Substitutions in a minibinder against a phosphoribosylanthranilate isomerase

The starting design was a 90-residue minibinder that laid its β-sheet against N-(5'-phosphoribosyl)anthranilate isomerase from Rhodobacterales. All structures and binding outcomes described here came from computational prediction, not from measurement.

Target sequence: MAYQLPDHLTPEIWLSQVLSSREAQGGGIVKRQVRDVERLVGRDAFLEEAERRGFQVVQNNRHFVIFCNALPIRRVRADCGLSKARP

Starting binder: GLIDFDFDGNPDFLLNEFEKDGKKKYALVVFVTYIDDDDGKPDSEVFVHEWDADIKTVTFTFTIKDANGAKFRLTVTKKGDEFSLRIERV

Folding the sequences together gives this model.
């Protein structure tokens, strides 16, 4: 056992706590730190499990954001929409 | 797949329509980069807000504690298939 993980927090349990939480089961959005994912589970194992579940993962700087659904993700800008519709 | 965004120092926004408990919902993910008020180094934060898709206009706030508590108000309005976002510092 790696000295970095407590006995009750195996990679499989940590993955389950993240990817089977109420938020994840409802198709919602979960965020986690990249450092925690890499230290506790490993990047590849995490991404493989998310893919198996049909989830979409975005990394931005030090965070993973997990969209627990397979529905489209759209990039939106704060000054679009109404501002562009006015002229 | 894995998506990596570049920041230019402005917040970026991701919108996702999904279904939860039989109801359509939207979620907005806000990515913010800032200069930390303690060490003067760049850092980042992520905020997530969700709302029922039948709500035409929603307003929420977020605070960047490590940027001297800078606080913002974000208003999201659905107009047809498009979304209008307004962000203002409070």
């Amino acid at each position: 056992m790696a000295y970095q993980l407590p006995d009750h927090l195996t990679p499989e349990i940590w993955l389950s706590q993240v990817l089977s939480s109420r938020e994840a089961q409802g198709g919602g959005i979960v965020k986690r730190q990249v450092r925690d994912v890499e230290r506790l589970v490993g990047r590849d194992a995490f991404l493989e499990e998310a893919e198996r579940r049909g989830f979409q993962v975005v990394q931005n700087n030090r965070h993973f954001v997990i969209f627990c659904n397979a529905l489209p993700i759209r990039r939106v800008r704060a000054d679009c929409g109404l501002s562009k519709a006015r002229p | 797949g894995l998506i990596d965004f570049d920041f230019d120092g402005n917040p970026d926004f991701l919108l996702n329509e999904f279904e939860k408990d039989g109801k359509k919902k939207y979620a907005l993910v806000v990515f913010v980069t800032y200069i930390d008020d303690d060490d003067g180094k760049p850092d980042s934060e992520v905020f997530v807000h969700e709302w029922d898709a039948d709500i035409k206009t929603v307003t929420f706030t977020f605070t960047i504690k490590d940027a001297n508590g800078a606080k913002f108000r974000l208003t999201v309005t659905k107009k047809g298939d498009e979304f209008s976002l307004r962000i203002e510092r409070v």

The binder's first strand paired with the target's edge, Phe13 and Leu15 making backbone hydrogen bonds to the target's Val76 and Arg74. Binder Leu14, Val29 and Phe31 covered a largely hydrophobic patch around the target's Val58, Val65, Phe67 and Ile73, while acidic residues on the third strand reached the target's Lys31 and Arg62. Each mutant carried several binder substitutions and was compared with the template, the best design up to that point.

The mutant with G1V, F18H and D43Y was predicted to bind far worse. His18 lay against the target's Gly27 and Gly28, as phenylalanine had. Tyr43 gave up the aspartate's salt bridge to the target's Arg62 and only grazed Asn61, and Val1 added little. These contacts did not single out a cause.

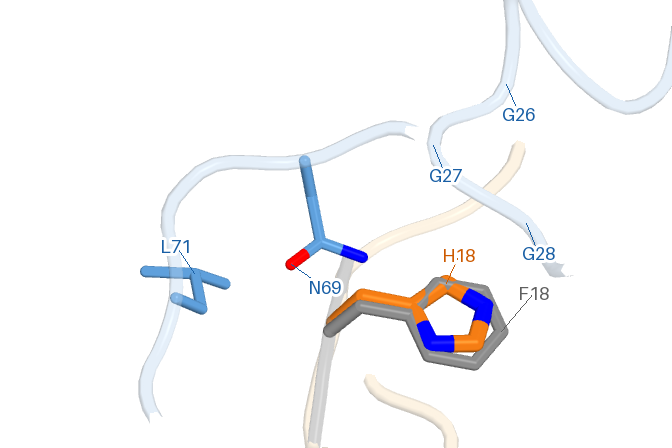
F18H near the target's Gly27 and Gly28, with the old side chain gray, the new one orange and target residues blue. Here and below, any dashes link polar atoms that lie close in one sampled model; the discussion ignores those that don't recur across predictions.

For F7N, F31E and F83W, the predicted effect was negative. Binder Phe31 had covered the target's Asn60 and Val65; glutamate hydrogen-bonded to Asn60 but left the valine, plausibly a poor exchange beside a hydrophobic patch. Trp83 made weaker contact with the target's Arg74, and Asn7 lost an already faint contact.

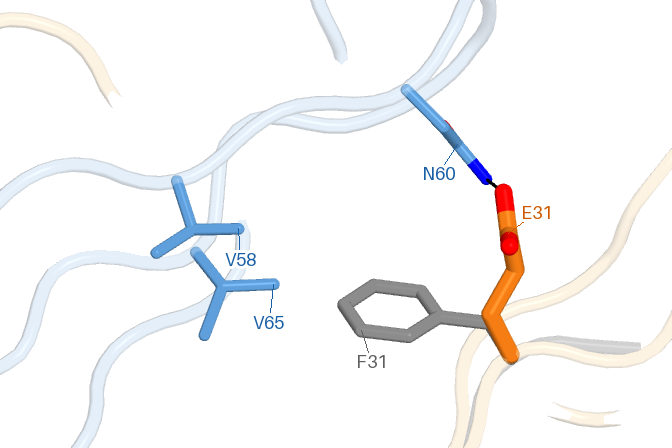
F31E with the target's Val58, Asn60 and Val65.

L14K, D43T and S44T gave a mutant predicted to bind far worse, and it could not be placed reliably on the target. Binder Leu14 had nestled among the target's Val58, Phe67, Ile73 and Arg75. Putting a positive charge in that greasy site, beside an arginine, was the likeliest problem, although both threonines also replaced residues that engaged the target's Arg62.

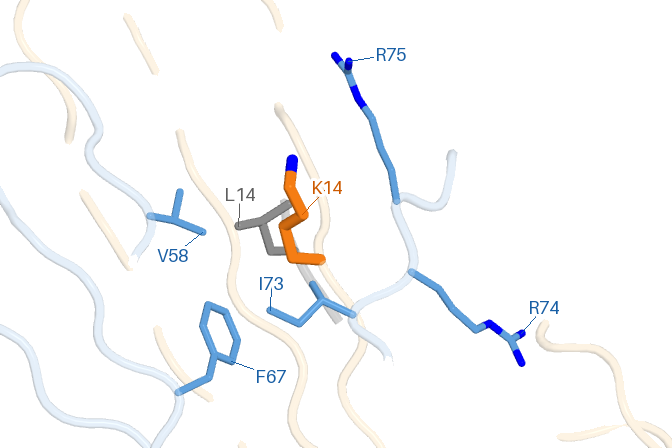
L14K with the target's Val58, Phe67, Ile73 and Arg75.

Combining E19L, F31S and F83H had a negative predicted effect. Ser31, like glutamate before it, hydrogen-bonded to the target's Asn60 and abandoned Val65. His83 only brushed the target's Arg74, and Leu19 stayed peripheral. Both phenylalanines had again been replaced together, so their contributions could not be separated.

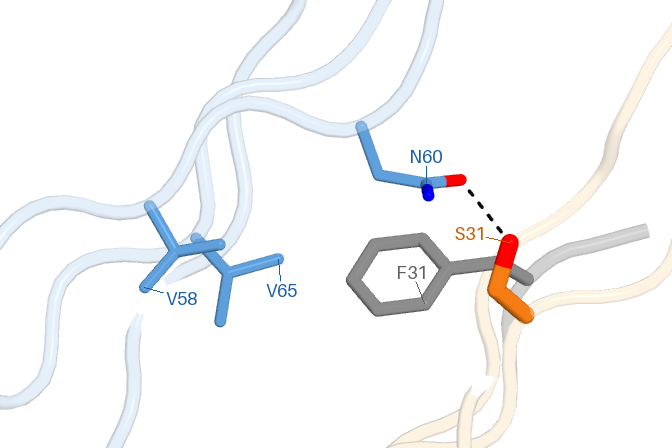
F31S with the target's Val58, Asn60 and Val65.

With D12E, K20R and S44D, the binder was predicted to bind better. Glu12 kept the salt bridge to the target's Arg75. Arg20 traded lysine's salt bridge with the target's Glu23 for a hydrogen bond to the Gly26 backbone. Asp44 packed and hydrogen-bonded against the target's His63, in a basic region that should suit an acid. The binder's N-terminus also settled onto the target's Leu47, Gln56 and Val57, while binder Glu45 lost its salt bridges. No single substitution could be credited, and all three passed into the new template.

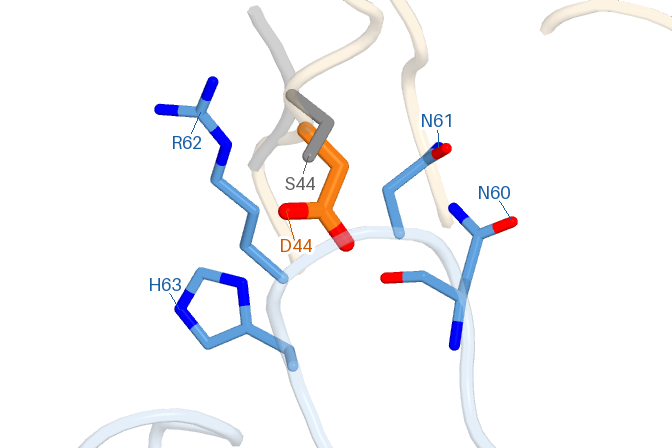
S44D with the target's Asn60, Asn61, Arg62 and His63.

The predicted effect of F13E, R20W and D44E was strongly negative, and no dependable pose emerged. Glu13 removed an aromatic ring from the target's Val76 and Ala78, which may have weakened the strand pairing. The bulk of Trp20 or the extra length of Glu44 could also have contributed.

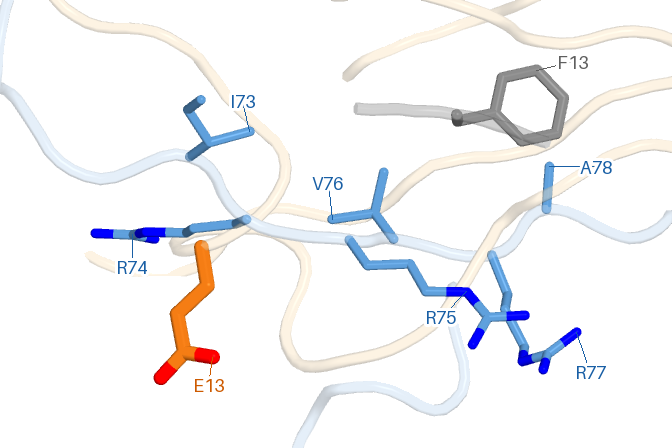
F13E, overlaid on the template's pose, with the target's Arg74 to Ala78.

A mutant carrying N16I, P42N and L85W was predicted to bind much worse. Binder Asn16 had hydrogen-bonded to the target's Asn69 and the backbone of Leu71 and Pro72. Isoleucine packed there but could not replace those bonds, a likely cost. The pose shifted, and neither Asn42's new bonds to the target's Asn61 and Arg62 nor Trp85's continued packing on Val76 and Ala78 compensated.

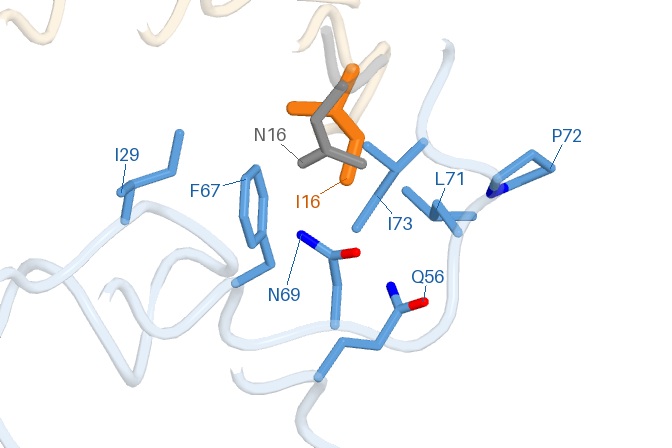
N16I with the target's Phe67, Asn69, Leu71, Pro72 and Ile73.

E12R, D39E and E50L left predicted binding about the same, and the template was kept. Arg12 brought a like charge near the target's Arg75 but found a hydrogen bond to Asn60. Glu39 lost the aspartate's salt bridge to the target's Arg62, and Leu50 just reached Glu23. These exposed ion pairs seemed dispensable.

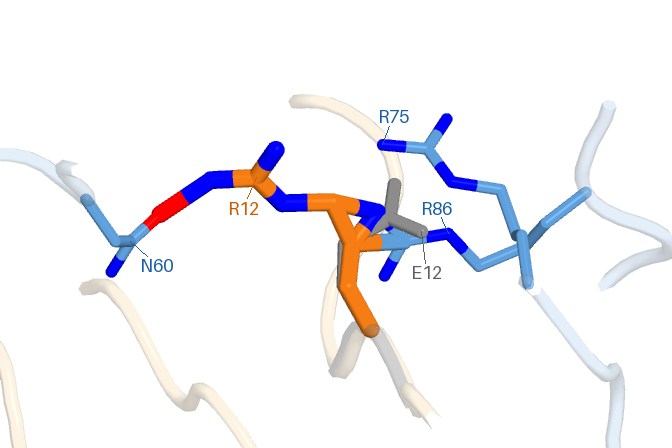
E12R with the target's Asn60 and Arg75.

The predicted effect of E12R, L15V and R20S was essentially neutral. Arg12 again bonded to the target's Asn60. Val15 preserved the backbone bond to the target's Arg74 and the packing on Val76, and Ser20 still bonded to the Gly26 backbone. Smaller side chains apparently sufficed at both positions.

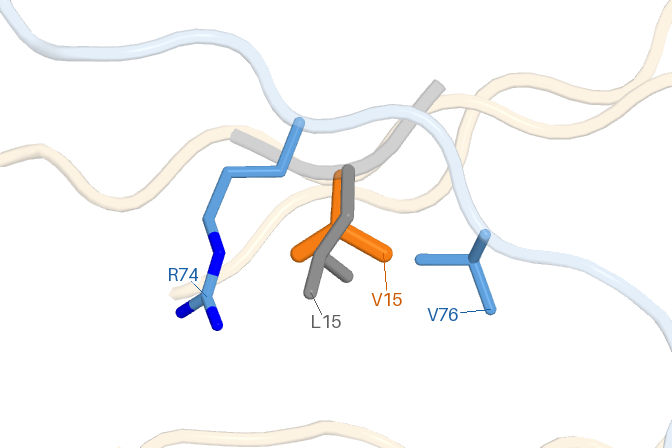
L15V with the target's Arg74 and Val76.

I3F, L74I and R86I produced a mutant predicted to bind worse. Binder Ile3 had packed against the target's Gln56 and made a backbone bond to Val57, whereas phenylalanine merely skimmed Gln59. Neighboring N-terminal contacts also disappeared, so the ring may have fitted poorly. Binder positions 74 and 86 had little or no target contact with either side chain.

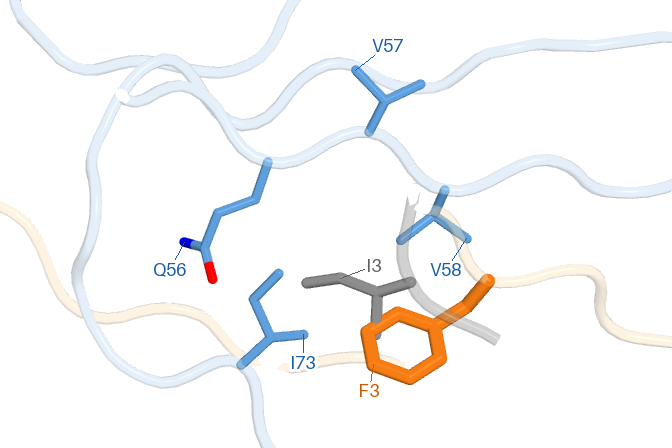
I3F with the target's Gln56, Val57, Val58 and Ile73.

For L15I, D43E and V46F, the predicted effect was strongly negative. Ile15 kept the leucine's contacts, but Glu43 lost the salt bridge to the target's Arg62. Phe46 still touched the target's Lys31, yet lost the valine's backbone bond to it and its packing on His63. The larger ring may have pushed the third strand out of place.

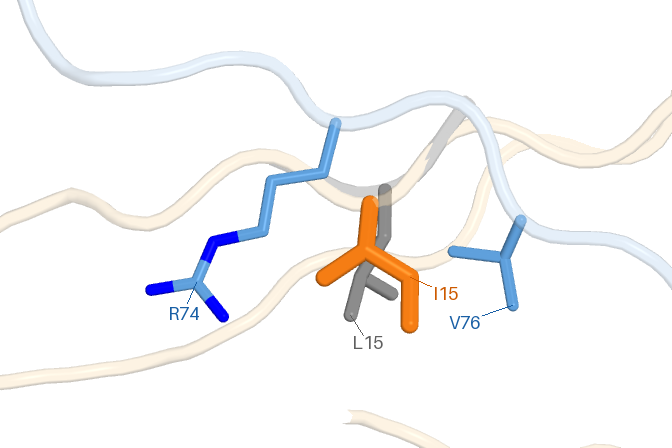
L15I with the target's Arg74 and Val76.

D36Y, D43W and E82T made no appreciable difference to predicted binding and were not carried forward. Both aspartates lost their salt bridges to the target's Arg62, but Trp43 packed against that arginine and binder Asp44 took up an ion pair with it. Thr82 stayed clear of the target. Losing Asp43 therefore seemed insufficient to explain the earlier setbacks.

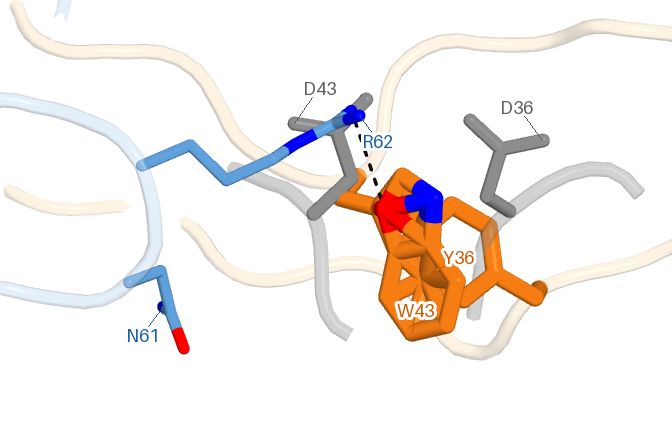
D43W and D36Y with the target's Asn61 and Arg62.

The mutant with L2F, L14I and L85I was predicted to bind far worse. Phe2 exchanged the target's Val58 for Gln59 and Phe64, and the N-terminus rearranged along Gln59. Ile14 kept the hydrophobic contacts but lost the target's Arg75, while Ile85 retained its packing and added a backbone bond to Asp79. Altered shape at position 2 or 14 may have mattered, but the contacts did not explain so large a drop.

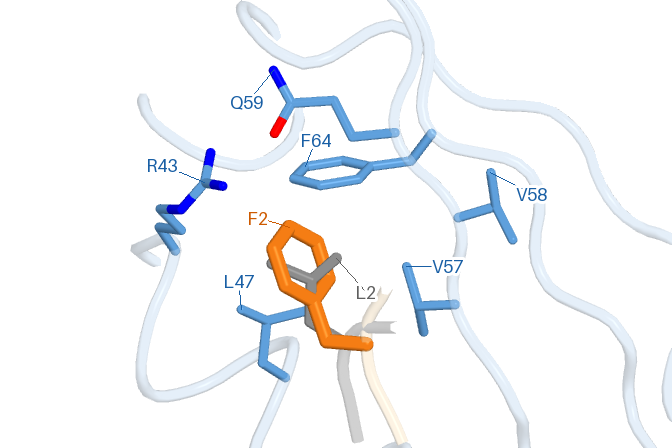
L2F with the target's Leu47, Val57, Val58, Gln59 and Phe64.

N16V, R20I and L28W had a strongly negative predicted effect, leaving the binding mode uncertain. Valine, like isoleucine, could not supply Asn16's side-chain hydrogen bonds. Ile20 also removed a polar group from beside the target's Gly26, and Trp28 added bulk where leucine had scarcely reached the target's Val76.

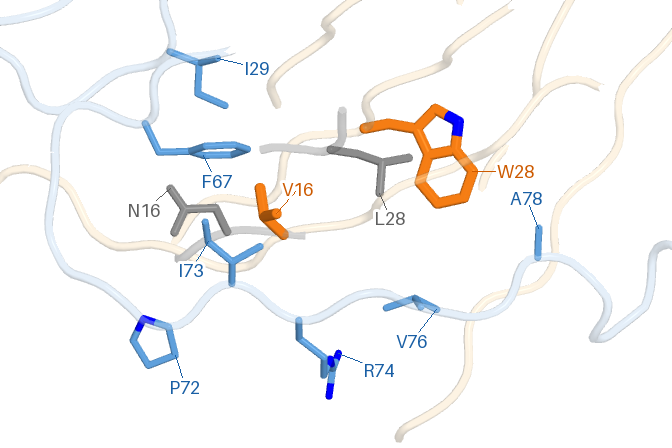
N16V and L28W with the target's Phe67, Pro72, Ile73 and Val76.

With E17D, P42M and E82K, the binder was predicted to bind worse. Asp17 and Met42 made only glancing contacts, like their predecessors, and Lys82 made no steady one. The N-terminus lost contacts with the target's Leu47, Val57 and Val58, but nothing at the substituted sites explained why.

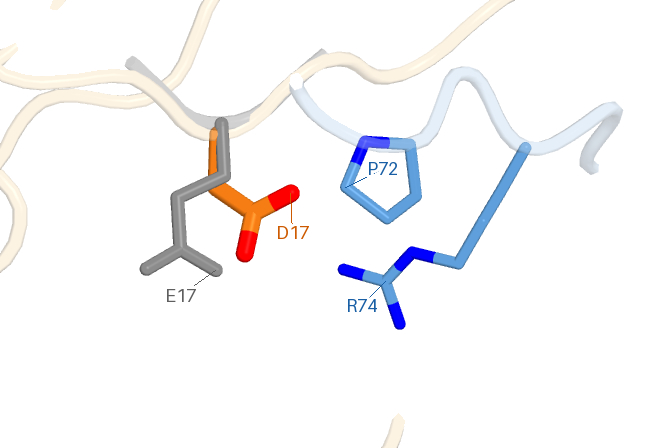
E17D with the target's Pro72 and Arg74.

The predicted effect of F13H, F18Y and A27M was negative. His13 kept its backbone bond to the target's Val76 but no longer packed on it. Tyr18 held the target's Gly27 and lost Gly28 and Asn69, while Met27 extended from Ile29 onto Gly28. The pose shifted and the N-terminus loosened, perhaps from crowding over the glycines or poorer cover of Val76.

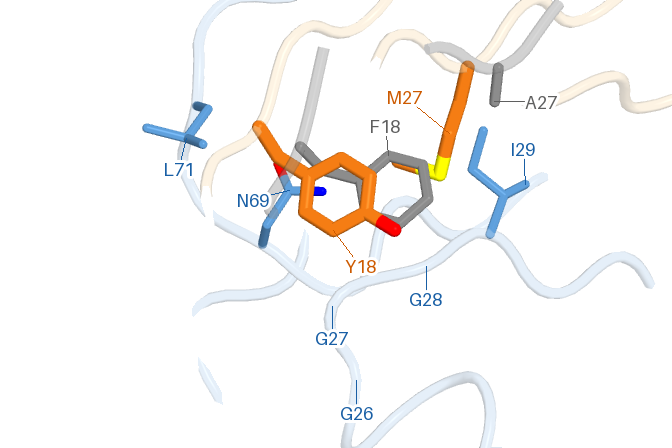
F18Y and A27M with the target's Gly27, Gly28, Ile29 and Asn69.

E50Y, I87L and R89L gave a mutant predicted to bind better, and it became the template. Binder Glu50 had hardly touched the target, whereas tyrosine packed on the target's Glu23 and Ile29 and hydrogen-bonded to Glu23 and the Ile29 backbone. Binder Arg20 also gained a salt bridge to Glu23. Leu87 loosened contact with the target's Ala78 and Asp79, and Leu89 made no steady contact. Tyr50 was thus the likeliest contributor, though it was never tested alone.

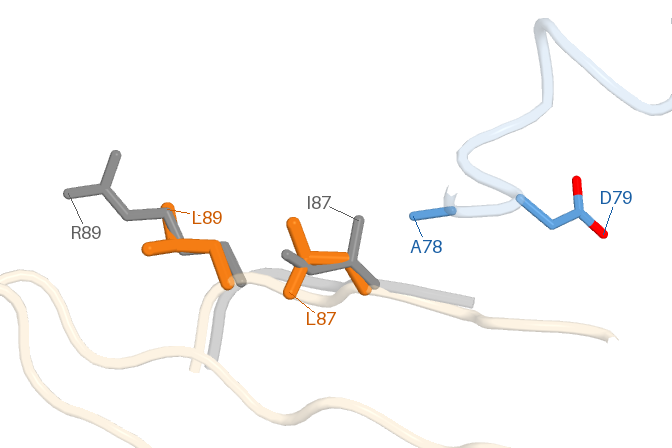
I87L and R89L with the target's Ala78 and Asp79.

I3G, F7P and D39T left predicted binding roughly unchanged, so the template stood. Gly3 released the target's Gln56 and Val57, Pro7 left Arg75, and Thr39 gave up Arg62, which again paired with binder Asp44. These loop contacts appeared expendable, suggesting that any harm from Phe3 had come from its bulk.

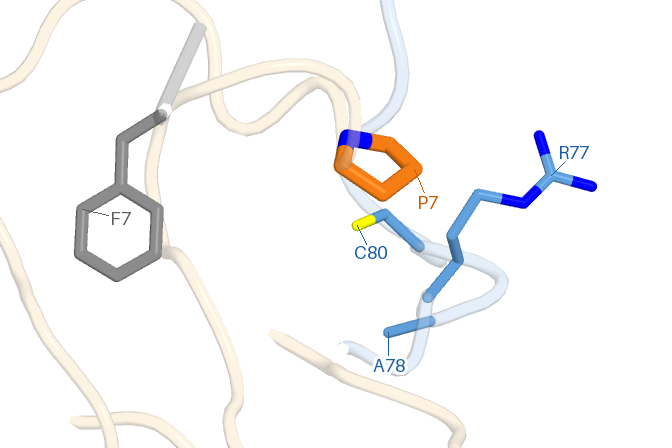
F7P, with the template overlaid on the new pose, beside the target's Arg77, Ala78 and Cys80.

The best design carried D12E, K20R, S44D, E50Y, I87L and R89L. It was predicted to bind better than the starting design, with a confidently modelled interface.

Final binder: GLIDFDFDGNPEFLLNEFERDGKKKYALVVFVTYIDDDDGKPDDEVFVHYWDADIKTVTFTFTIKDANGAKFRLTVTKKGDEFSLRLELV

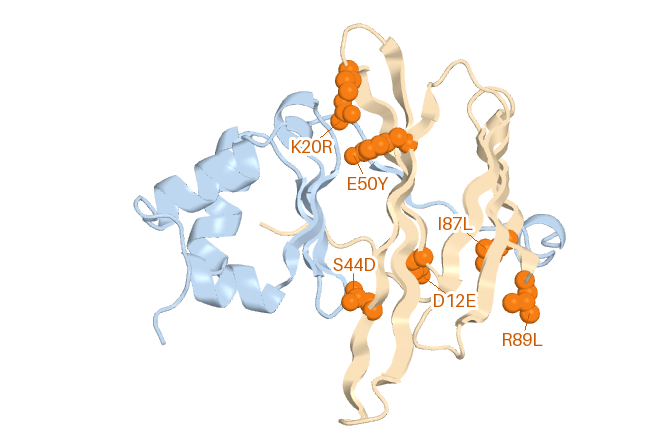
The final complex, with the target pale blue, the binder pale orange and side chains that differ from the start as orange spheres.

With the caveat that substitutions always came in groups, the predictions favored a binder whose first strand paired with the target's Arg74 to Val76. That strand did best with Phe13 over the target's Val76 and Ala78, Leu14 in the hydrophobic patch, leucine or valine at 15, Asn16 bonding to the Asn69 to Pro72 loop, and Phe18 lying on the target's glycines. Elsewhere on the binder, they favored phenylalanine at 31 and 83, a compact valine at 46, a hydrogen-bond donor at 20, aspartate at 44 beside the target's Arg62 and His63, and tyrosine at 50 against Glu23 and Ile29.

Individual peripheral salt bridges could be given up with little predicted cost. The changes to avoid, by these predictions, were charged or polar replacements at binder positions 13, 14 and 31, hydrophobic ones at 16 and 20, and extra bulk at 2, 3 and 46.